Review of a nanobody against a DUF7718 family protein from Halorussus

A tyrosine on a strand near the target's N-terminus stands out at this site, with much of the starting nanobody's CDR2 gathered around its ring. The site also takes in an acidic stretch of helix and a loop bearing another tyrosine. The target is a DUF7718 family protein from Halorussus, and the sequence shown may be a single domain of it. All structures here, and all verdicts on whether a swap helps, harms or preserves binding, are computed rather than measured.

Target sequence: MPTFNYRYGVGSYRAKEYQIGVRAEPEVYDRESFAVVLFYTRSNGEYVEVAKIDDSEHEEGTVHFDRYYRADGANRKDFDVDVDSLFEAEDLVKDNWRRYARLYEENHEGQD

Starting nanobody: EVQLVESGGGLVQAGGSLRLSCVASGITSLSDRMAWYRQPPGNERDWVATIVSELKSYADSVKGRFTVSRDNAKNTLYLQMNSLEPEDTATYYCWDIERNIWGQGTLVTVSS

Predicted structure:
Amino acid sequence: MPTFNYRYGVGSYRAKEYQIGVRAEPEVYDRESFAVVLFYTRSNGEYVEVAKIDDSEHEEGTVHFDRYYRADGANRKDFDVDVDSLFEAEDLVKDNWRRYARLYEENHEGQD
Amino acid sequence: EVQLVESGGGLVQAGGSLRLSCVASGITSLSDRMAWYRQPPGNERDWVATIVSELKSYADSVKGRFTVSRDNAKNTLYLQMNSLEPEDTATYYCWDIERNIWGQGTLVTVSS
């Protein structure tokens, strides 16, 4: 599991405890980059990312959404998210976490 | 001037309990995103707990023993610490994440 500046649980879905983790480099209030991650940990300790918004630079743009909950999500970066700040990105994920969890389960057939 | 002031630290025997308070002054309400950190002697600050709205999370080392809560009417964040262990010895800090304000810290010493 990566190191986060802070994290918190958002709830349980199908016996998995989902969390949001927030990290920023070098730190939250002097940051060059950030990531907001929805994740859970399998019973064997395996860290599973379900969705992530981060602002790493890419040819298509800087702010992007990794929708791992889709069947092709590990190989796709979407630049359709319009957030102006880390806290807006966090709120987006927090407000939608259950939908992302459900879609992840449906598309990955309970791989844990 | 906006300040966070921690209190409630002290010397306690292993197995005991303490309740820490973090009172905000100079503002009308706590931020939605608040956290507790601790710094053991000679070490870096470690994350302890986060509260975002009513959502809570804890470091593995304190889960089941510590509870974070808040009273918005009193602009106060709490950390209830139960079943204290010598490894919990640290200075405890509250962090208003959205305002980037830290308190001065309150020392907790847990003896064998």

Numbering runs sequentially along each chain and follows no antibody scheme. In the starting model, the binder's Thr50, Val52, Leu55 and Ser57 surround that strand tyrosine, the target's Tyr8. Arg33 of CDR1 pairs with the target's helical Glu90 and Asp91, while CDR3 lies against the target's Tyr6, Phe87 and loop residue Tyr29. Each variant makes one swap in the running best, which is initially this design.

Variant 1. With Ile97Glu in CDR3, the predicted affinity of the binder for the target falls. The isoleucine rests against the target's Tyr6 and Phe87, and its backbone hydrogen-bonds to Tyr29. The glutamate variant yields no reliable pose, so its contacts cannot be described. A likely reason for the loss is that a carboxylate is costly to bury between aromatic rings, where a hydrocarbon side chain is at home. Ile97 stays.

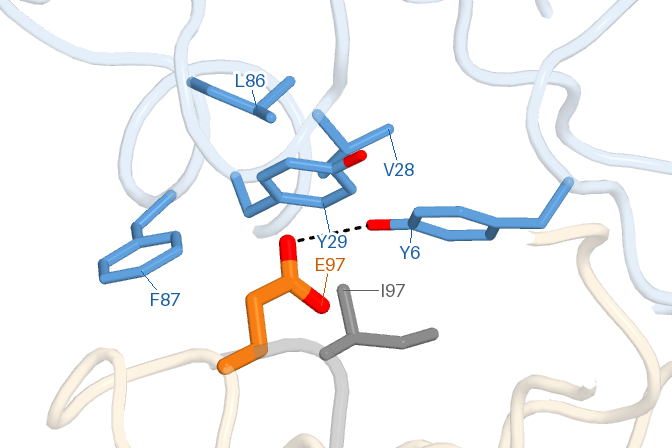
Ile97Glu near the target's Tyr6, Val28, Tyr29, Leu86 and Phe87, with the old side chain in gray, the new one in orange and target residues in blue. Here and below, any dashes link polar atoms that lie close in one sampled model; some don't hold up in repeat predictions, and the text doesn't count them.

Variant 2. In a word, the prediction for Arg99Tyr, also in CDR3, is better. Both side chains only graze the target's Tyr29, and elsewhere the binder's Leu55 slips away from the target's Lys94. These contacts do not explain the gain. An uncharged aromatic residue may suit the conformation of CDR3 better than arginine, but that is conjecture. Tyr99 is carried forward into the new running best.

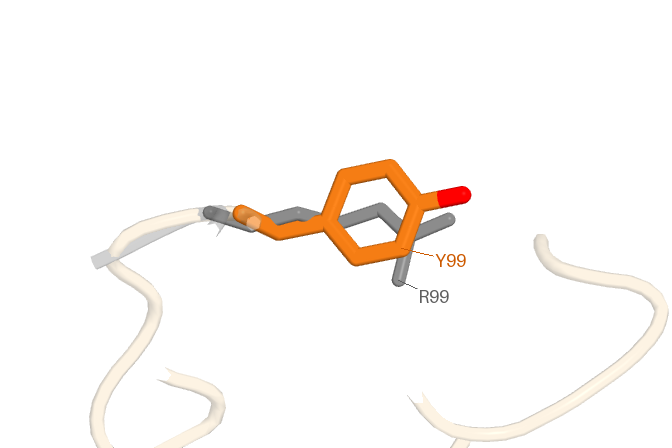
Arg99Tyr, with no target residue near enough to be drawn.

Variant 3. The binder bearing Ser57Ala in CDR2 is predicted to outperform the running best by a wide margin. Serine lies against the target's Tyr8, and alanine keeps that contact while also meeting Arg7. Across the interface, the binder's Trp95 trades the target's Tyr6 for Tyr29. Serine's hydroxyl has no hydrogen-bond partner on the target, so removing it plausibly spares the cost of burying a polar group and lets CDR2 settle against the strand. Ala57 joins Tyr99 in the running best.

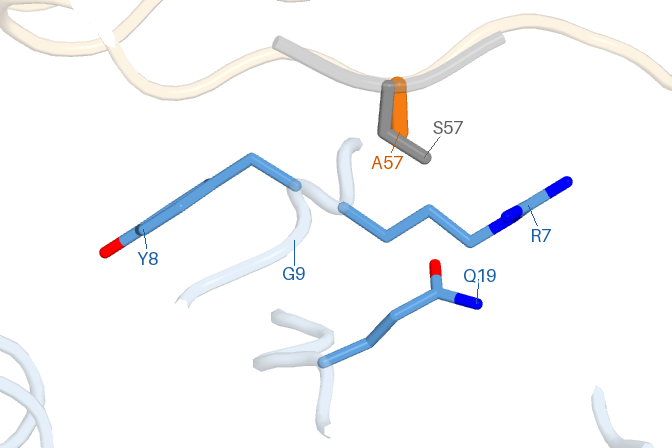
Ser57Ala beside the target's Arg7, Tyr8, Gly9 and Gln19.

Variant 4. With Ala57Tyr at the same position, computed affinity drops sharply. The tyrosine still touches the target's Tyr8, extends to Gly9 and Gln19, and hydrogen-bonds to Gln19, but it gives up Arg7. The binder's Trp47 loses the target's Tyr6 and Arg7, and Thr50 loses Tyr6. Fresh contacts from Val52 and Leu55 to the target's Lys94, and from Glu98 to Phe87, do not compensate. The large ring appears to lever the binder off part of the strand, so a new hydrogen bond comes at the price of the wider fit. Ala57 is kept.

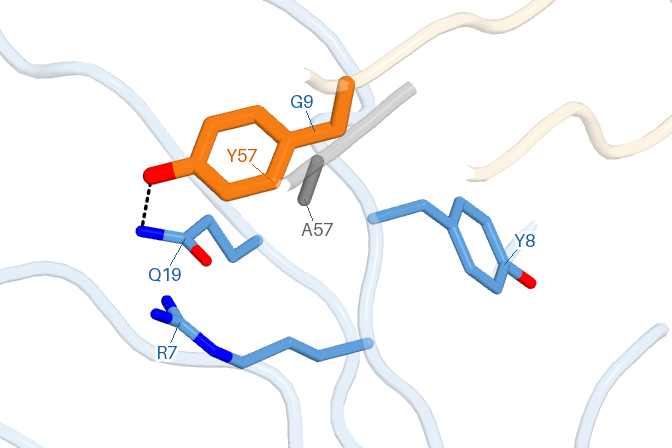
Ala57Tyr beside the target's Arg7, Tyr8, Gly9 and Gln19.

Variant 5. The short verdict on Asn100Tyr in CDR3 is much worse, as modelled. Asparagine sits against Tyr29 in the target's loop, whereas the tyrosine variant cannot be placed on the target with confidence. Adding an aromatic ring next to another can look attractive, but there may be too little room here, or CDR3 may need a compact residue to hold its shape. The swap is dropped.

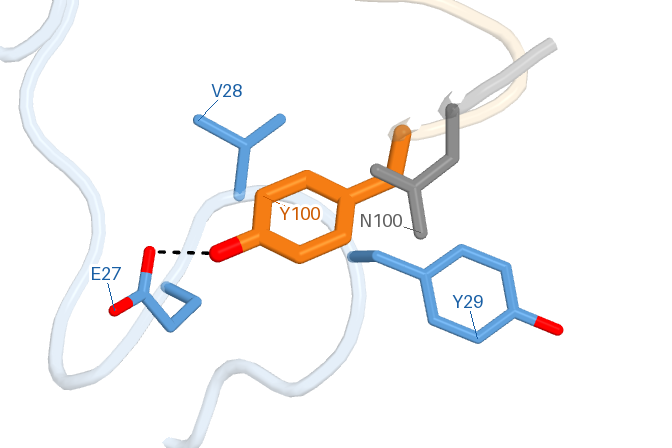
Asn100Tyr near the target's Glu27, Val28 and Tyr29.

Variant 6. The binder bearing Asn100Asp is expected to perform much like the running best. Aspartate leans on the target's Tyr29 just as asparagine does, and the binder's Leu55 regains the target's Lys94. The two side chains are nearly the same shape but differ in charge. Taken with the tyrosine result, this suggests that position 100 is more sensitive to bulk than to a negative charge. Asn100 remains.

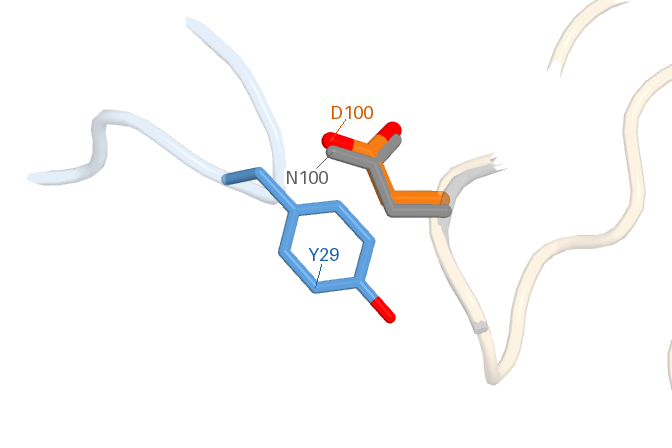
Asn100Asp next to the target's Tyr29.

Variant 7. Arg33Tyr in CDR1 lowers the predicted affinity. Arginine lies along the target's Phe87 and Glu90 and forms salt bridges with Glu90 and Asp91. Tyrosine still touches Glu90 and hydrogen-bonds to Asp91, but the salt bridges and the Phe87 contact are gone. A neutral hydroxyl seems only a partial substitute for a positive group facing neighboring carboxylates. The running best keeps Arg33.

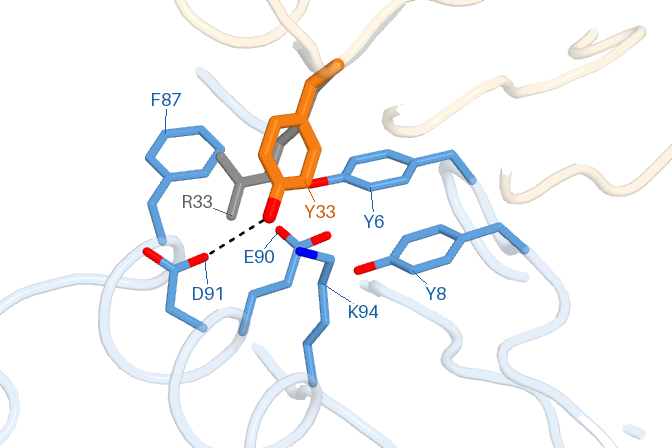
Arg33Tyr among the target's Tyr6, Tyr8, Phe87, Glu90, Asp91 and Lys94.

Variant 8. Summed up briefly, the computed result for Trp95Phe at the base of CDR3 is far worse. In the running best, the tryptophan rests on Val28 and Tyr29 of the target's loop. With phenylalanine, no dependable arrangement of the complex emerges. The swap preserves aromatic character but shrinks the ring system, so the breadth of the indole probably matters, either for covering the loop or for supporting CDR3 itself. Trp95 stays.

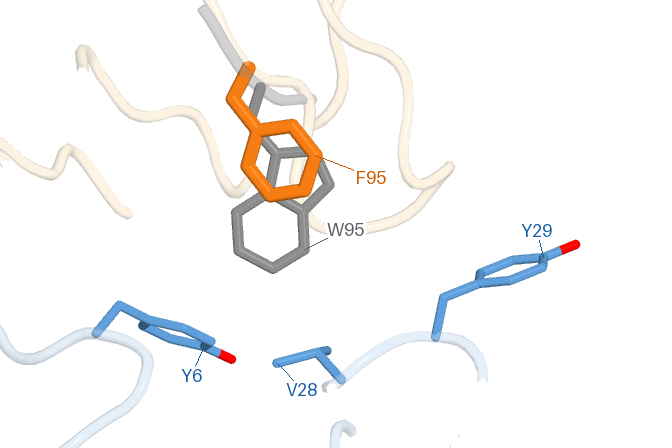
Trp95Phe near the target's Tyr6, Val28 and Tyr29.

Variant 9. The binder bearing Arg33Met is predicted to fall well short of the running best. Methionine abandons the target's Phe87, Glu90 and Asp91 and lies against Tyr6 instead, while the binder's Thr50 loses its own contact with Tyr6. Methionine is long and flexible like arginine but offers the acids neither a charge nor a hydrogen-bond donor. The order at this position, arginine ahead of tyrosine ahead of methionine, is consistent with a helix that rewards a polar partner and, above all, a positive one. Arg33 is retained.

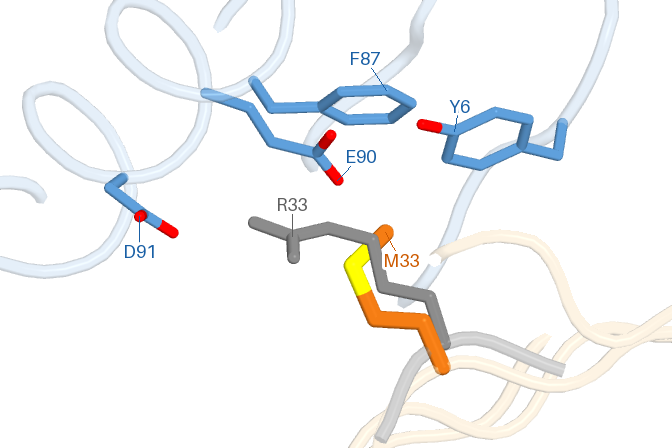
Arg33Met near the target's Tyr6, Phe87, Glu90 and Asp91.

Variant 10. With Leu55Phe in CDR2, modelled affinity falls steeply. Leucine covers the target's Tyr8 and Val10, and phenylalanine adds Gly9 and Lys94. The binder also gains a salt bridge from Asp32 and a hydrogen bond from Ser53, both to the target's Lys94, and Glu98 meets Phe87. However, Trp47 leaves the target's Tyr6, Ala57 leaves Arg7, and Tyr58 loses its backbone hydrogen bond to Arg7. The ring seems to tip the binder toward the helix and away from the strand, echoing the losses seen with Ala57Tyr. Leu55 stays.

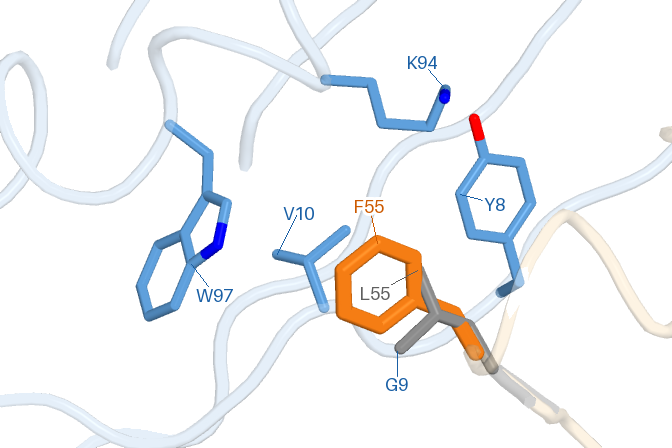
Leu55Phe among the target's Tyr8, Gly9, Val10, Lys94 and Trp97.

Variant 11. In one word, the forecast for Ala59Tyr at the end of CDR2 is neutral. Alanine hardly reaches the target's Arg7, and the much larger tyrosine does no more. Elsewhere, the binder's Glu98 picks up the target's Phe87. Position 59 probably lies far enough toward the rim to take extra bulk without using it. The swap is not adopted.

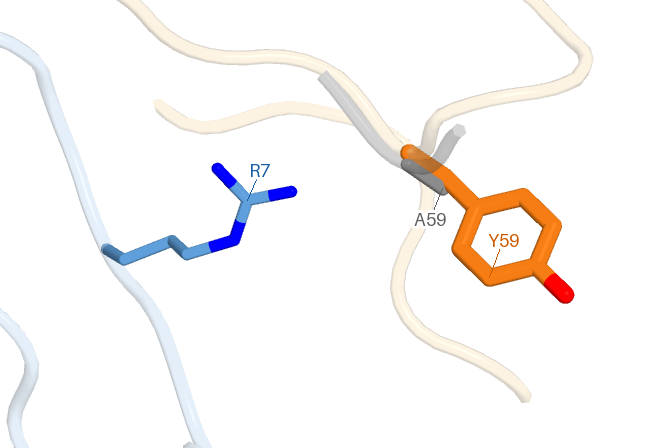
Ala59Tyr near the target's Arg7.

Variant 12. The binder bearing Tyr99Phe in CDR3 is computed to be roughly level with the running best. Either ring just brushes the target's Tyr29, and the binder's Leu55 again finds the target's Lys94. The hydroxyl thus appears dispensable, and the earlier gain at this position may come from adding a ring or from removing the arginine. Tyr99 is kept.

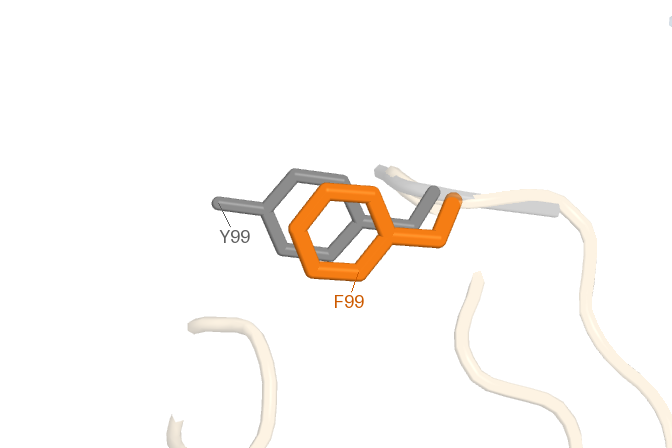
Tyr99Phe, with no target residue close enough to appear.

Variant 13. With Ser53Gln in CDR2, predicted affinity stays about where it is. Serine is at the very limit of contact with the target's Lys94, and glutamine makes nothing more of it despite its longer reach. This is probably an exposed position where either polar side chain can remain in water. Ser53 remains.

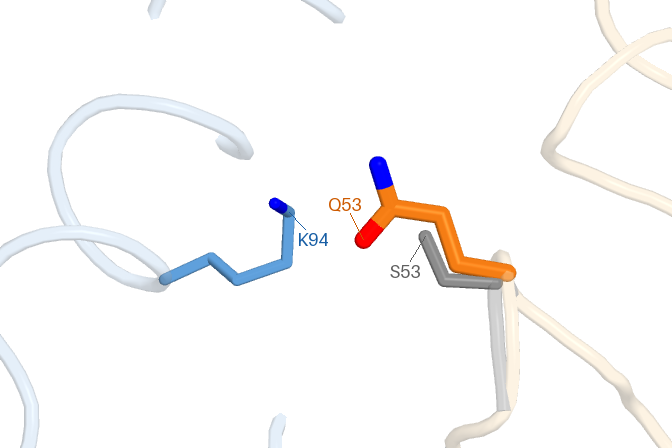
Ser53Gln near the target's Lys94.

Variant 14. The one-word prediction for Val52Ile in CDR2 is worse. Both residues sit against the target's Tyr8, and no contact changes elsewhere, so the contacts leave the loss unexplained. Valine may already fill the space beside the ring, leaving no comfortable place for an extra carbon. The running best keeps Val52.

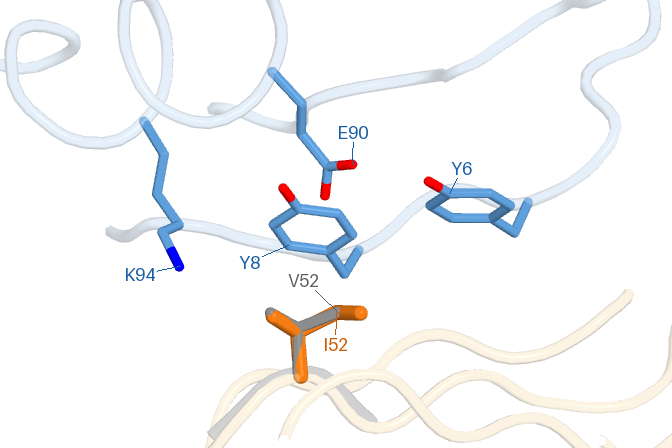
Val52Ile among the target's Tyr6, Tyr8, Glu90 and Lys94.

Variant 15. The binder bearing Leu55His in CDR2 is expected to underperform the running best. Histidine keeps leucine's contacts with the target's Tyr8 and Val10, and it also touches Gly9 and hydrogen-bonds to its backbone. That bond may not repay the cost of putting a polar ring on a nonpolar patch. Since the nonpolar phenylalanine fares worse still, polarity cannot be the whole story, and leucine's branched shape probably fits better than a flat ring. Leu55 is retained.

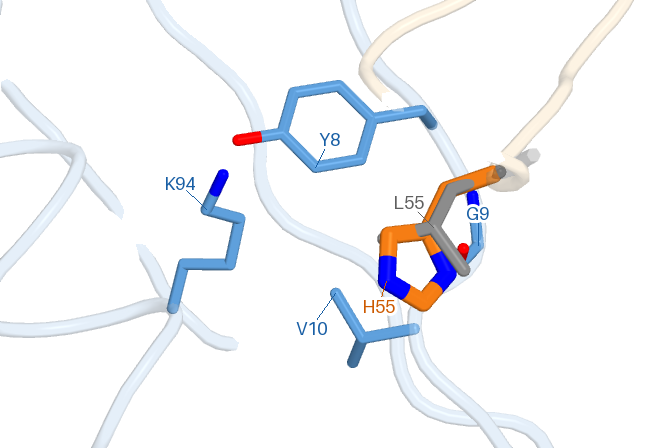
Leu55His beside the target's Tyr8, Gly9, Val10 and Lys94.

Variant 16. With Glu98Leu in CDR3, computed affinity is essentially unchanged. The backbone hydrogen bond to the target's Tyr29 survives, as one might expect of a bond that does not involve the side chain. Leucine gains the target's Phe87 while the binder's Arg33 loses it, and Val52 picks up the target's Lys94. The changes around Phe87 may simply cancel. Glu98 stays.

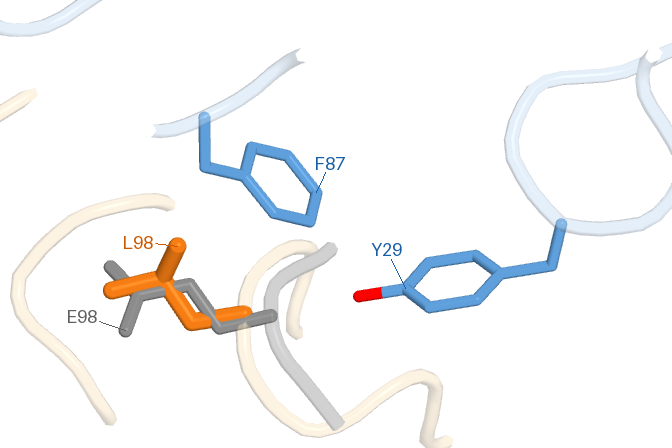
Glu98Leu near the target's Tyr29 and Phe87.

The best design overall is that of variant 3, carrying Ser57Ala and Arg99Tyr. It is predicted to bind far better than the starting nanobody, and its interface is modelled with confidence.

Final nanobody: EVQLVESGGGLVQAGGSLRLSCVASGITSLSDRMAWYRQPPGNERDWVATIVSELKAYADSVKGRFTVSRDNAKNTLYLQMNSLEPEDTATYYCWDIEYNIWGQGTLVTVSS

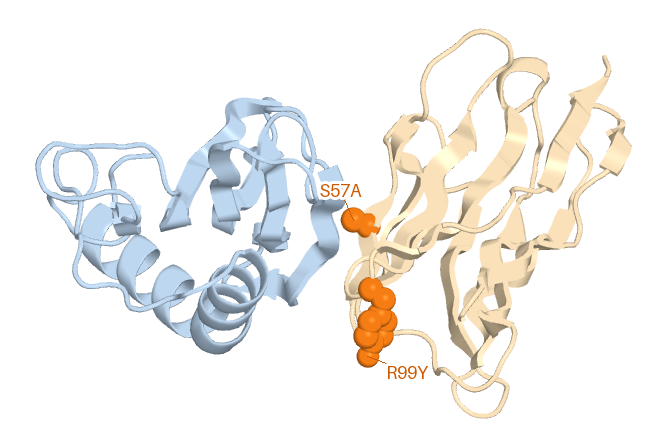
The whole final complex, with the target in pale blue, the binder in pale orange and the side chains that differ from the start as orange spheres.

The predictions favor, first, a close fit along the target's strand from Asn5 to Val10. Around the target's Tyr8, that means a tiny nonpolar alanine at binder position 57, valine at 52 and leucine at 55. The final model also has hydrogen bonds from the binder's Tyr37 to the backbone of Asn5, Thr50 to the backbone of Arg7, the Tyr58 backbone to Arg7, and the Lys56 backbone to that of Gly9. The binder's Trp47 lies on Tyr6 and Arg7, and Asp60 forms a salt bridge with Arg7. None of these supporting positions is tested by a swap.

Away from the strand, the predictions favor arginine at binder position 33 facing the target's Glu90 and Asp91, nonpolar isoleucine at 97 against Tyr6 and Phe87, the full tryptophan ring at 95 over Val28 and Tyr29, and a compact asparagine or aspartate at 100. Either tyrosine or phenylalanine is preferred to arginine at 99, for reasons the contacts do not reveal, while 53, 59 and 98 tolerate the swaps tried. The predictions argue against added bulk at 52, 55, 57 or 100, a negative charge at 97, a smaller ring at 95 and loss of the positive charge at 33. They also give no reward for reaching the target's Lys94 or Gln19 when doing so loosens the hold on Tyr6 and Arg7.